# Shaping a nanobody against a Rozella allomycis protein

How does a binder cover nonpolar side chains without stranding the charges beside them? This site on the NAD(P)-binding domain-containing protein from Rozella allomycis mixes aliphatic and aromatic residues with acidic and basic ones, across helices, strands and loops. Burying nonpolar surface is generally favorable, but a charged group taken out of water needs a new partner.

All structures and outcomes here come from computation, and none has been measured in an experiment.

Target sequence: MKTNGLIVNISSLSGIYPFKGAPVYSASKAGIVSFTRALGDYAKKNGIRIACLCPSFAETKLLKGVDKRLYEKYLIPISYVIKALEIALDDRSINGVCLRITPEFKIDVYPKSKL

Starting nanobody: QVQLQESGGGLVQAGGSLRLSCAASGNTFRILTMGWYRQAPGKERELVASIISKDLTNYADSVKGRFTISRDNAKNTVYLQMNSLKPEDTAVYYCAAEPLRRSSGSYGDAYSYDYWGQGTQVTVSS

Computed backbone of the complex, before any changes:
């Protein structure tokens, strides 16, 4: 292994753009986003990377009990979330940031500028 | 800088087929996503299909089962195979491409593609 480890936190787009159908969930996911972004420099100094995945809804059991009409247009295939994980593993510049996986099936890096 | 050049548009009868091609040139090694949009007269430009890789494709509901997007990374070219064409498919078709880019943090911030072709006309007669 030529690379140090990578910690990948699982958040949500709801941690960036609150989902009104689940405000407590949104708040907890916002904490994960902030935690990941705050720790990038510390992780690098300790020879590791830290990143966060912020997917749209991937139809997991975490949505059990939520009205489908609130989330169905935001469903994405889990294969896109897996692709984002592969990008984080392969691109060593991904540290202290999030990968968003959007309802339009796009993957990008959030935020534009690191703290 | 990336330049996109579409080809393969034209006039076809309903039920027919066309294959659009879009060749990317310039600094293409950072392109993540390519796709096709269309704009009919009096309508807004809409997504037709997008692709990151063979297994990572997205289609508008109106074209699912009829259109197939594919990509040849060695040639930096994306294709749109359009089968069972209908008059409502008549539009200017635009190729688009986007690198893995950083978002400004605004939700609505620029999910528009970074690079666009000039467009190719597809006309489906009944």
């Amino acid at each position: 292994m030529k690379t140090n480890g990578l910690i990948v936190n699982i958040s949500s787009l709801s941690g960036i753009y609150p989902f009104k159908g689940a405000p407590v969930y949104s708040a907890s996911k916002a904490g994960i986003v902030s935690f990941t972004r705050a720790l990038g420099d510390y992780a690098k100094k300790n020879g590791i990377r830290i990143a966060c995945l912020c997917p749209s809804f991937a139809e997991t059991k975490l949505l059990k009990g939520v009205d489908k009409r609130l989330y169905e247009k935001y469903l994405i295939p889990i294969s896109y979330v897996i692709k984002a994980l592969e990008i984080a593993l392969d691109d060593r510049s991904i540290n202290g940031v999030c990968l968003r996986i959007t309802p339009e099936f796009k993957i990008d890096v959030y935020p534009k500028s690191k703290l | 800088q990336v330049q996109l050049q579409e080809s393969g548009g034209g006039l076809v009868q309903a039920g027919g087929s066309l294959r659009l091609s879009c060749a990317a040139s310039g600094n293409t090694f950072r392109i993540l996503t390519m796709g096709w949009y269309r704009q009919a007269p009096g309508k807004e430009r809409e997504l037709v299909a997008s692709i990151i890789s063979k297994d990572l494709t997205n289609y508008a509901d109106s074209v699912k089962g009829r259109f197939t997007i594919s990509r040849d990374n060695a040639k930096n070219t994306v294709y749109l195979q359009m089968n069972s064409l209908k008059p409502e498919d008549t539009a200017v078709y635009y190729c688009a491409a986007e690198p893995l880019r950083r978002s400004s943090g605004s939700y609505g911030d620029a999910y528009s593609y970074d690079y666009w072709g000039q467009g190719t006309q597809v006309t489906v007669s009944s």

Numbering runs sequentially along each chain and follows no antibody scheme. Every mutation is in the binder, and each trial is compared with the working design, the best so far.

## The binding loops and the target's helix and strands

Problem 1. Binder Glu98, in CDR3, forms a salt bridge with target Lys106. What does Glu98Gly do?

Solution. The modelled interface deteriorates, so the starting sequence remains the working design. The variant cannot be placed reliably on the target. Losing the charge pair may matter in this pose, as may glycine's flexibility.

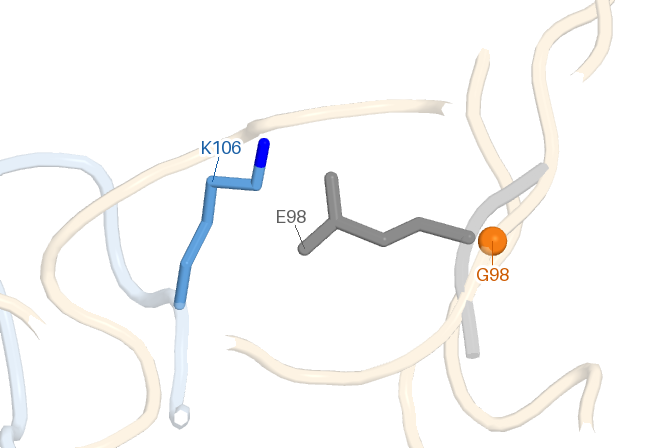
Glu98Gly is overlaid on the earlier pose near target Lys106, with old side chains gray, new ones orange and target residues blue in all close-ups. Only one of the repeated predictions is pictured each time, with dashes for its possible hydrogen bonds; the text follows the consensus of the predictions, so the two can differ.

Problem 2. Binder Leu32 touches target Ile87 and Ile107, and binder Ile52 touches target Tyr80, Lys83 and Ile107. Binder Glu98 pairs with target Lys106, and binder Tyr107 meets target Tyr17. How do Leu32Lys, Ile52Asp, Glu98Leu and Tyr107Phe fare together?

Solution. Predicted affinity is lower, and the set is dropped. No dependable pose emerges. Placing charges against nonpolar surface is a plausible cost, but no mutation is isolated.

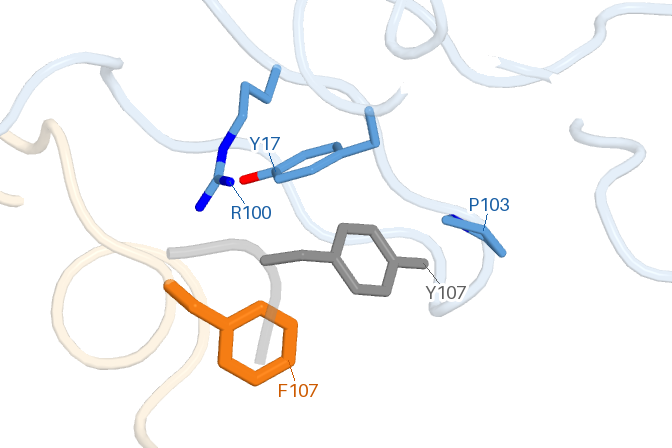
Tyr107Phe is overlaid on the earlier pose with target Tyr17, Arg100 and Pro103.

Problem 3. In CDR3, Tyr107 rests against target Tyr17, while binder Tyr113 rests against target Lys106. Binder Ser106 grazes target Tyr17 and Arg100, and binder Tyr111 grazes target Lys106. What follows from Ser106Gly, Tyr107Gly, Tyr111Arg and Tyr113Lys?

Solution. The modelled interface deteriorates sharply, and nothing is kept. The pose is uncertain. Stripping aromatic rings while adding positive charges near a lysine may explain the loss.

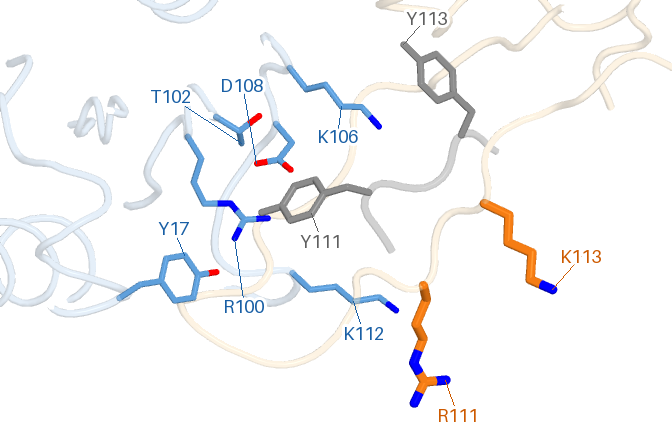
Tyr111Arg and Tyr113Lys are overlaid on the earlier pose with target Tyr17, Arg100, Lys106 and Asp108.

Problem 4. Binder Ile52, in CDR2, sits against target Tyr80, Lys83 and Ile107. What is the effect of Ile52Met?

Solution. Predicted affinity is about the same, and isoleucine stays. Methionine still reaches target Tyr80 and Ile107, though not Lys83. Binder Leu56 and Thr57 lose their backbone hydrogen bonds to target Tyr80, and binder Asn58 leaves target Phe105. Preserving the nonpolar contact may be enough.

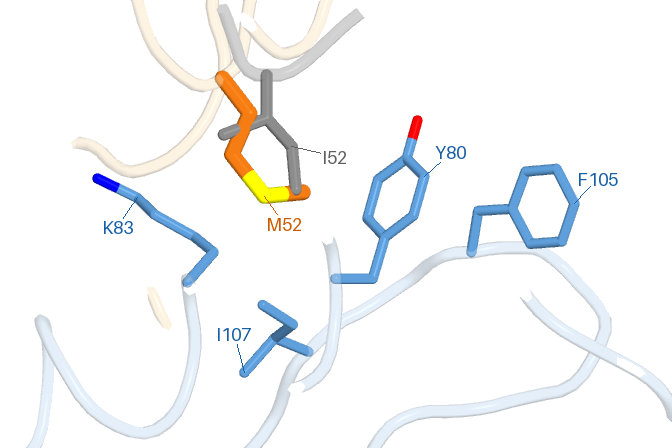
Ile52Met is shown with target Tyr80, Lys83, Phe105 and Ile107.

Problem 5. Near binder Ile52, Asp55 brushes target Ser79, and binder Leu56 covers target Ser79, Tyr80 and Lys83. Binder Arg102 meets target Val109 and Lys112 and hydrogen-bonds to the backbone of target Pro111. What do Ile52Tyr, Asp55Gln, Leu56Ile and Arg102His do?

Solution. They give much lower predicted affinity and are discarded. Without a trustworthy pose, crowding at the helix and loss of the arginine's reach are only possibilities.

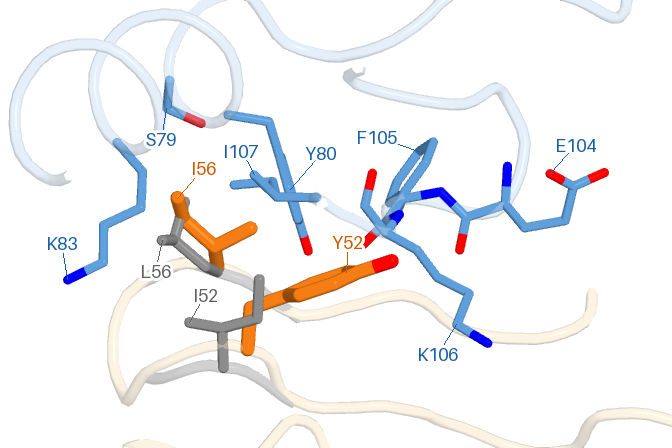
Leu56Ile and Ile52Tyr are overlaid on the earlier pose with target Ser79, Tyr80, Lys83 and Ile107.

## CDR3 along the target's C-terminal strand

Problem 6. Binder Leu100 lies against target Ile107, Asp108 and Val109. Binder Ile52 touches helix and strand, while binder Ser106 and Tyr107 lie by target Tyr17. What comes of Ile52Glu, Leu100Tyr, Ser106Gly and Tyr107Thr?

Solution. The modelled interface deteriorates greatly, leaving the working design unchanged. The variant's placement is unclear. Several hydrophobic contacts are altered at once and may share the blame.

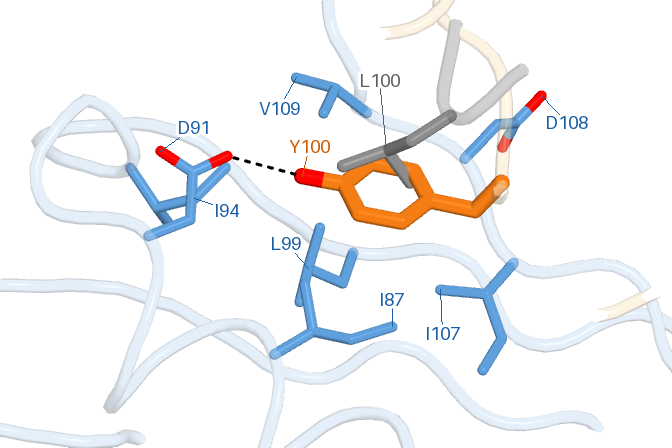
Leu100Tyr is shown with target Ile87, Ile107, Asp108 and Val109.

Problem 7. Binder Gly105 makes only glancing contact with target Tyr17 and Tyr110. How does Gly105Asp fare?

Solution. Predicted affinity is much lower, so glycine stays. No reliable pose is found, and the faint original contacts do not explain the loss. Perhaps the loop needs glycine's small size or backbone freedom.

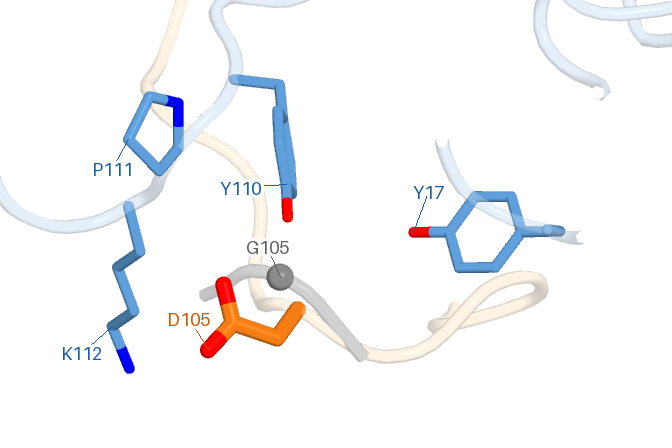
Gly105Asp is shown with target Tyr17, Tyr110, Pro111 and Lys112.

Problem 8. Binder Ser103 hydrogen-bonds to target Arg100, touches target Asp108, and pairs backbone to backbone with target Val109 and Lys112. What does Ser103Val do?

Solution. The modelled interface improves greatly, and valine enters the working design. It keeps the backbone pairing and nestles against target Arg100 and Asp108. The hydroxyl's hydrogen bond is gone, as is the bond from binder Arg102 to target Pro111. Valine favors extended backbones, so it may steady the pairing while burying more surface.

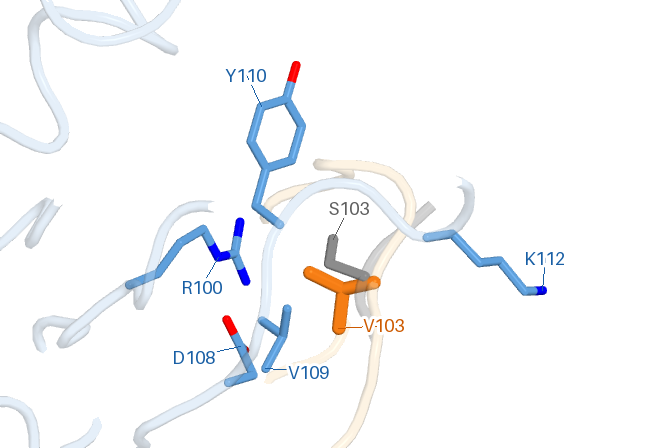
Ser103Val is shown with target Arg100, Asp108, Val109 and Lys112.

Problem 9. Binder Val103 now lies against target Arg100 and Asp108. What happens with Val103Arg?

Solution. Much lower predicted affinity results, and valine is retained. The model settles on no clear pose. In this arrangement, a long cation may be crowded, or repelled by target Arg100 and Lys112.

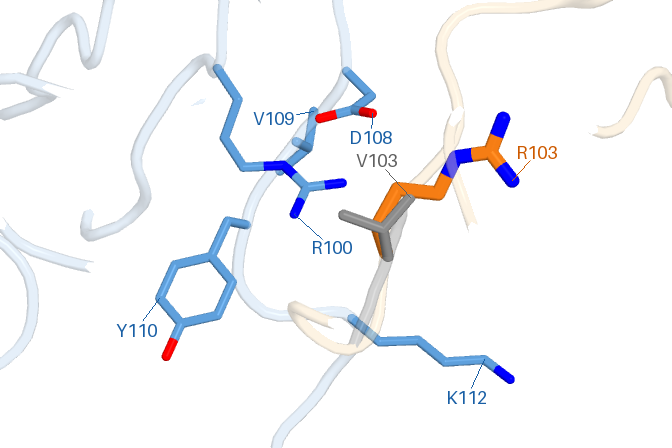
Val103Arg is shown with target Arg100, Asp108, Val109 and Lys112.

Problem 10. Binder Arg30, in CDR1, has no lasting target contact, and binder Asn58 touches target Phe105. Binder Glu98 pairs with target Lys106, and binder Val103 follows the strand. What do Arg30Gln, Asn58Phe, Glu98Ser and Val103Arg do together?

Solution. Predicted affinity is higher, and all four are carried forward. The pose shifts: binder Arg103 now only skims the target's tail, from Lys112 to Leu115. Binder Phe58 rests on target Phe105, and target Lys106 meets binder Thr33 and, faintly, Ser98. Binder Leu32 gains contact with target Ile107.

The backbone bond to target Val109 passes from binder Arg101 to Leu100. Binder Arg102 leaves that valine, and binder Thr57 loses its bond to target Tyr80. The shift may explain why arginine is now tolerated, and the aromatic pairing may help, but no single mutation can be credited.

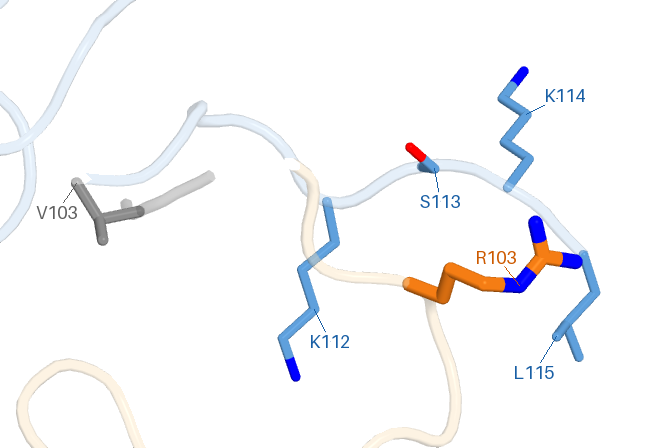
Val103Arg is shown with target Lys112 through Leu115, the old binder overlaid on the new pose.

## Around target Phe105, Lys106 and the neighboring helix

Problem 11. Binder Ser50, in CDR2, lightly touches target Tyr80, Glu104 and Phe105. What is the effect of Ser50Lys?

Solution. The modelled interface deteriorates severely, and serine stays. The variant has no convincing placement. Although a glutamate is nearby, lysine may be too long to fit beside the rings.

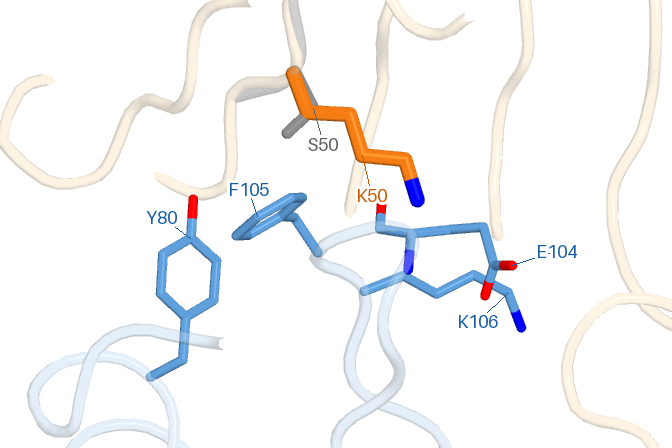
Ser50Lys is overlaid on the earlier pose with target Tyr80, Glu104, Phe105 and Lys106.

Problem 12. Binder Tyr113 lies against target Glu104 and Lys106 and hydrogen-bonds to that glutamate's backbone. How does Tyr113Arg fare?

Solution. Predicted affinity is far lower, so tyrosine is kept. The pose is unresolved. Arginine probably replaces the ring poorly and brings positive charge close to target Lys106.

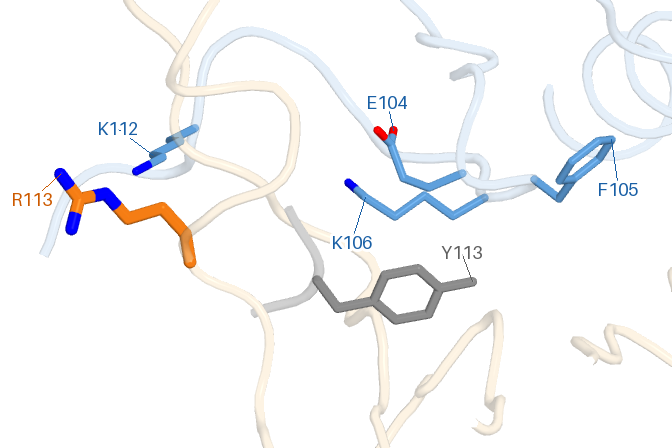
Tyr113Arg is overlaid on the earlier pose with target Glu104, Phe105, Lys106 and Lys112.

Problem 13. Binder Arg101 forms a salt bridge with target Asp91, hydrogen-bonds to target Ser93 and touches target Val109. Binder Phe58 meets target Phe105, the backbone of binder Ser112 bonds to target Lys106, and binder Thr28 has no steady partner. What follows from Thr28Ser, Phe58Asn, Arg101Leu and Ser112Thr?

Solution. The modelled interface deteriorates greatly, and the set is rejected. No pose can be trusted. Losing the salt bridge and the aromatic pairing are likely causes, but their effects cannot be separated.

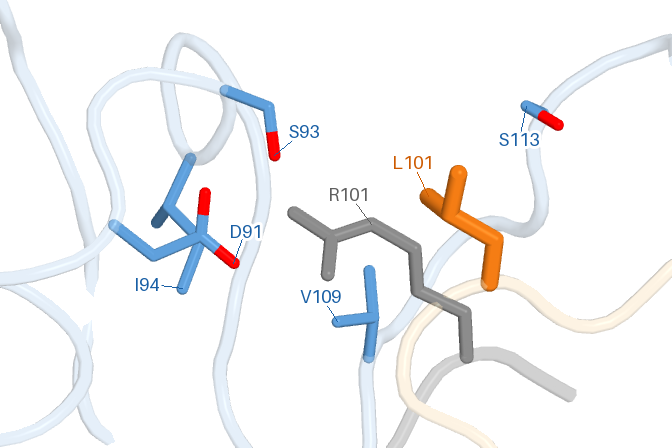
Arg101Leu is shown with target Asp91, Ser93, Ile94 and Val109.

Problem 14. Binder Leu56 covers target Ser79, Tyr80 and Lys83, and binder Ser112 bonds to target Lys106. Binder Ser50 grazes target Tyr80, Glu104 and Phe105, and binder Ser106 grazes target Lys112. What do Ser50Gly, Leu56Pro, Ser106Asp and Ser112Pro do?

Solution. Predicted affinity is much lower, and none is adopted. Binder Pro112 keeps the backbone bond, but the other new residues make no steady contact. Binder Ala110 comes away from target Tyr17, and binder Tyr113 from target Lys106. Binder Asp55 gains a salt bridge with target Lys83, and binder Thr57 meets target Tyr80, apparently too little to offset the lost packing.

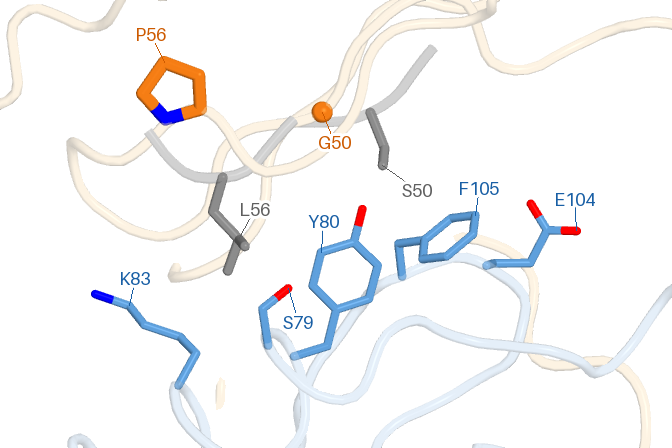
Leu56Pro and Ser50Gly are shown with target Ser79, Tyr80, Lys83 and Phe105.

Problem 15. Binder Thr33 and the backbone of binder Ser112 engage target Lys106. Binder Ile52 touches target Tyr80 and Ile107, and binder Thr57 brushes that tyrosine. What comes of Thr33Gln, Ile52Phe, Thr57Asp and Ser112Tyr?

Solution. The modelled interface deteriorates sharply, so the working design stands. The geometry is uncertain, though several larger side chains could overfill the space.

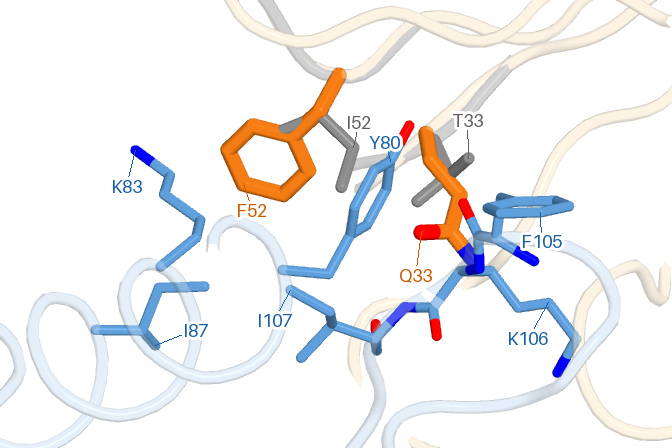
Ile52Phe and Thr33Gln are overlaid on the earlier pose with target Tyr80, Lys106 and Ile107.

## CDR3 from base to tip

Problem 16. Binder Ser98 just reaches target Lys106. What does Ser98Tyr do?

Solution. It gives far lower predicted affinity, and serine remains. No dependable pose is obtained. A bulky ring may not fit at the base of the loop.

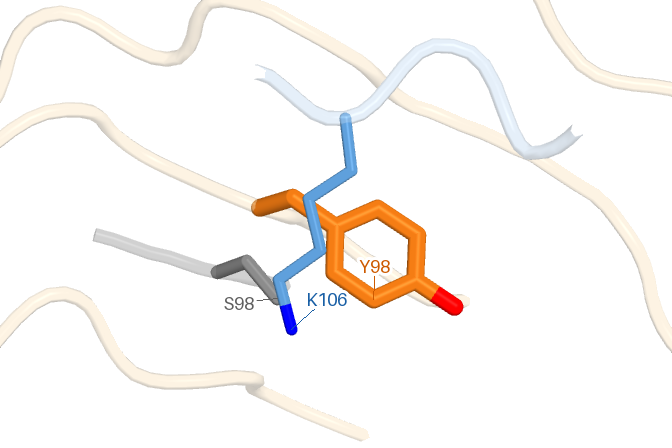
Ser98Tyr is shown with target Lys106.

Problem 17. Binder Leu100 touches target Ile87, Asp108 and Val109 and pairs with that valine's backbone. What is the effect of Leu100Glu?

Solution. The modelled interface deteriorates greatly, and leucine is kept. The variant cannot be positioned with confidence. A carboxylate probably suits neither the nonpolar neighbors nor target Asp108.

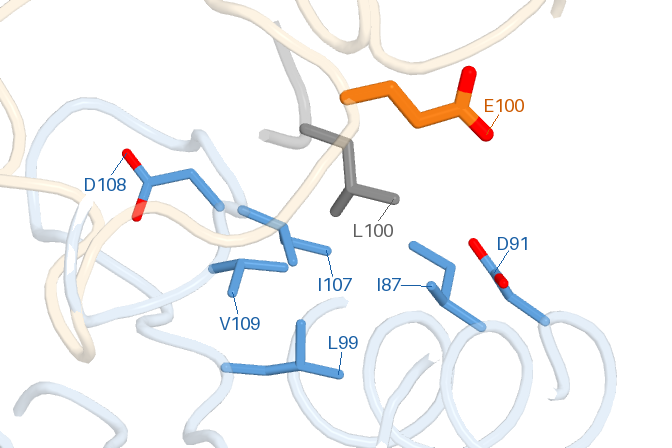
Leu100Glu is overlaid on the earlier pose with target Ile87, Asp91, Asp108 and Val109.

Problem 18. In the working design, binder Tyr107 has no persistent target contact. How does Tyr107Asn fare?

Solution. Predicted affinity is higher, and the mutation is kept. Asparagine has no steady partner either, so its contacts do not explain the gain. An effect on loop shape is possible.

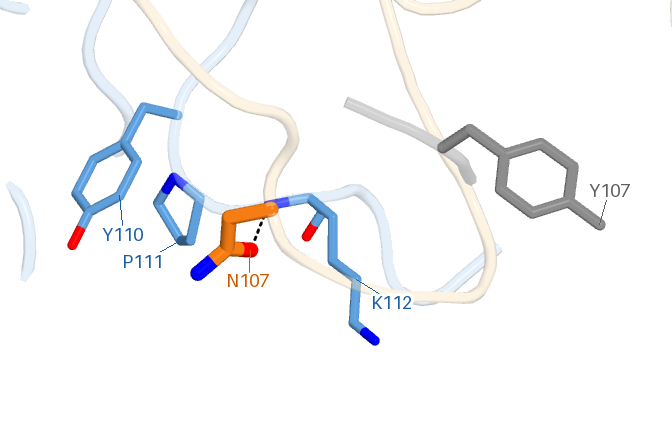
Tyr107Asn is shown with target Tyr110, Pro111 and Lys112, the old binder overlaid on the new pose.

## The whole interface

The best design comes from trial 18 and carries Arg30Gln, Asn58Phe, Glu98Ser, Ser103Arg (by way of valine) and Tyr107Asn. Its interface is confidently modelled, and its predicted affinity is far higher than at the start.

Final nanobody: QVQLQESGGGLVQAGGSLRLSCAASGNTFQILTMGWYRQAPGKERELVASIISKDLTFYADSVKGRFTISRDNAKNTVYLQMNSLKPEDTAVYYCAASPLRRRSGSNGDAYSYDYWGQGTQVTVSS

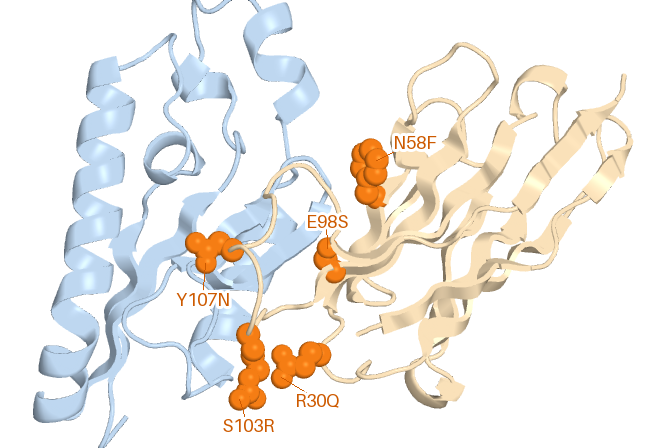
The final complex shows the target in pale blue, the binder in pale orange and side chains that differ from the start as orange spheres.

The predictions favor a nonpolar center. Binder Leu32, Ile52 and Leu100 gather around target Ile107, binder Leu56 covers the helix at target Tyr80, and binder Phe58 and framework Leu47 meet target Phe105. Methionine serves about as well at binder position 52 in the starting design.

Around this center, they favor matched polar partners. Binder Arg101, Arg102 and Asp114 form salt bridges with target Asp91, Asp108 and Lys106, respectively. The CDR3 backbone hydrogen-bonds to target Thr102, Lys106, Val109 and Ser113, while binder Tyr111 and Tyr113 lay aromatic side chains against target Glu104.

In the binder, the predictions favor small residues at 50 and 105, and at 98 in the final pose, and they prefer asparagine to tyrosine at 107. Position 103 depends on context: valine suits the original pose, and arginine is tolerated alongside other mutations in the shifted one. They argue against bulk at 98, negative charge at 100 or 105, and positive charge at 50 or 113.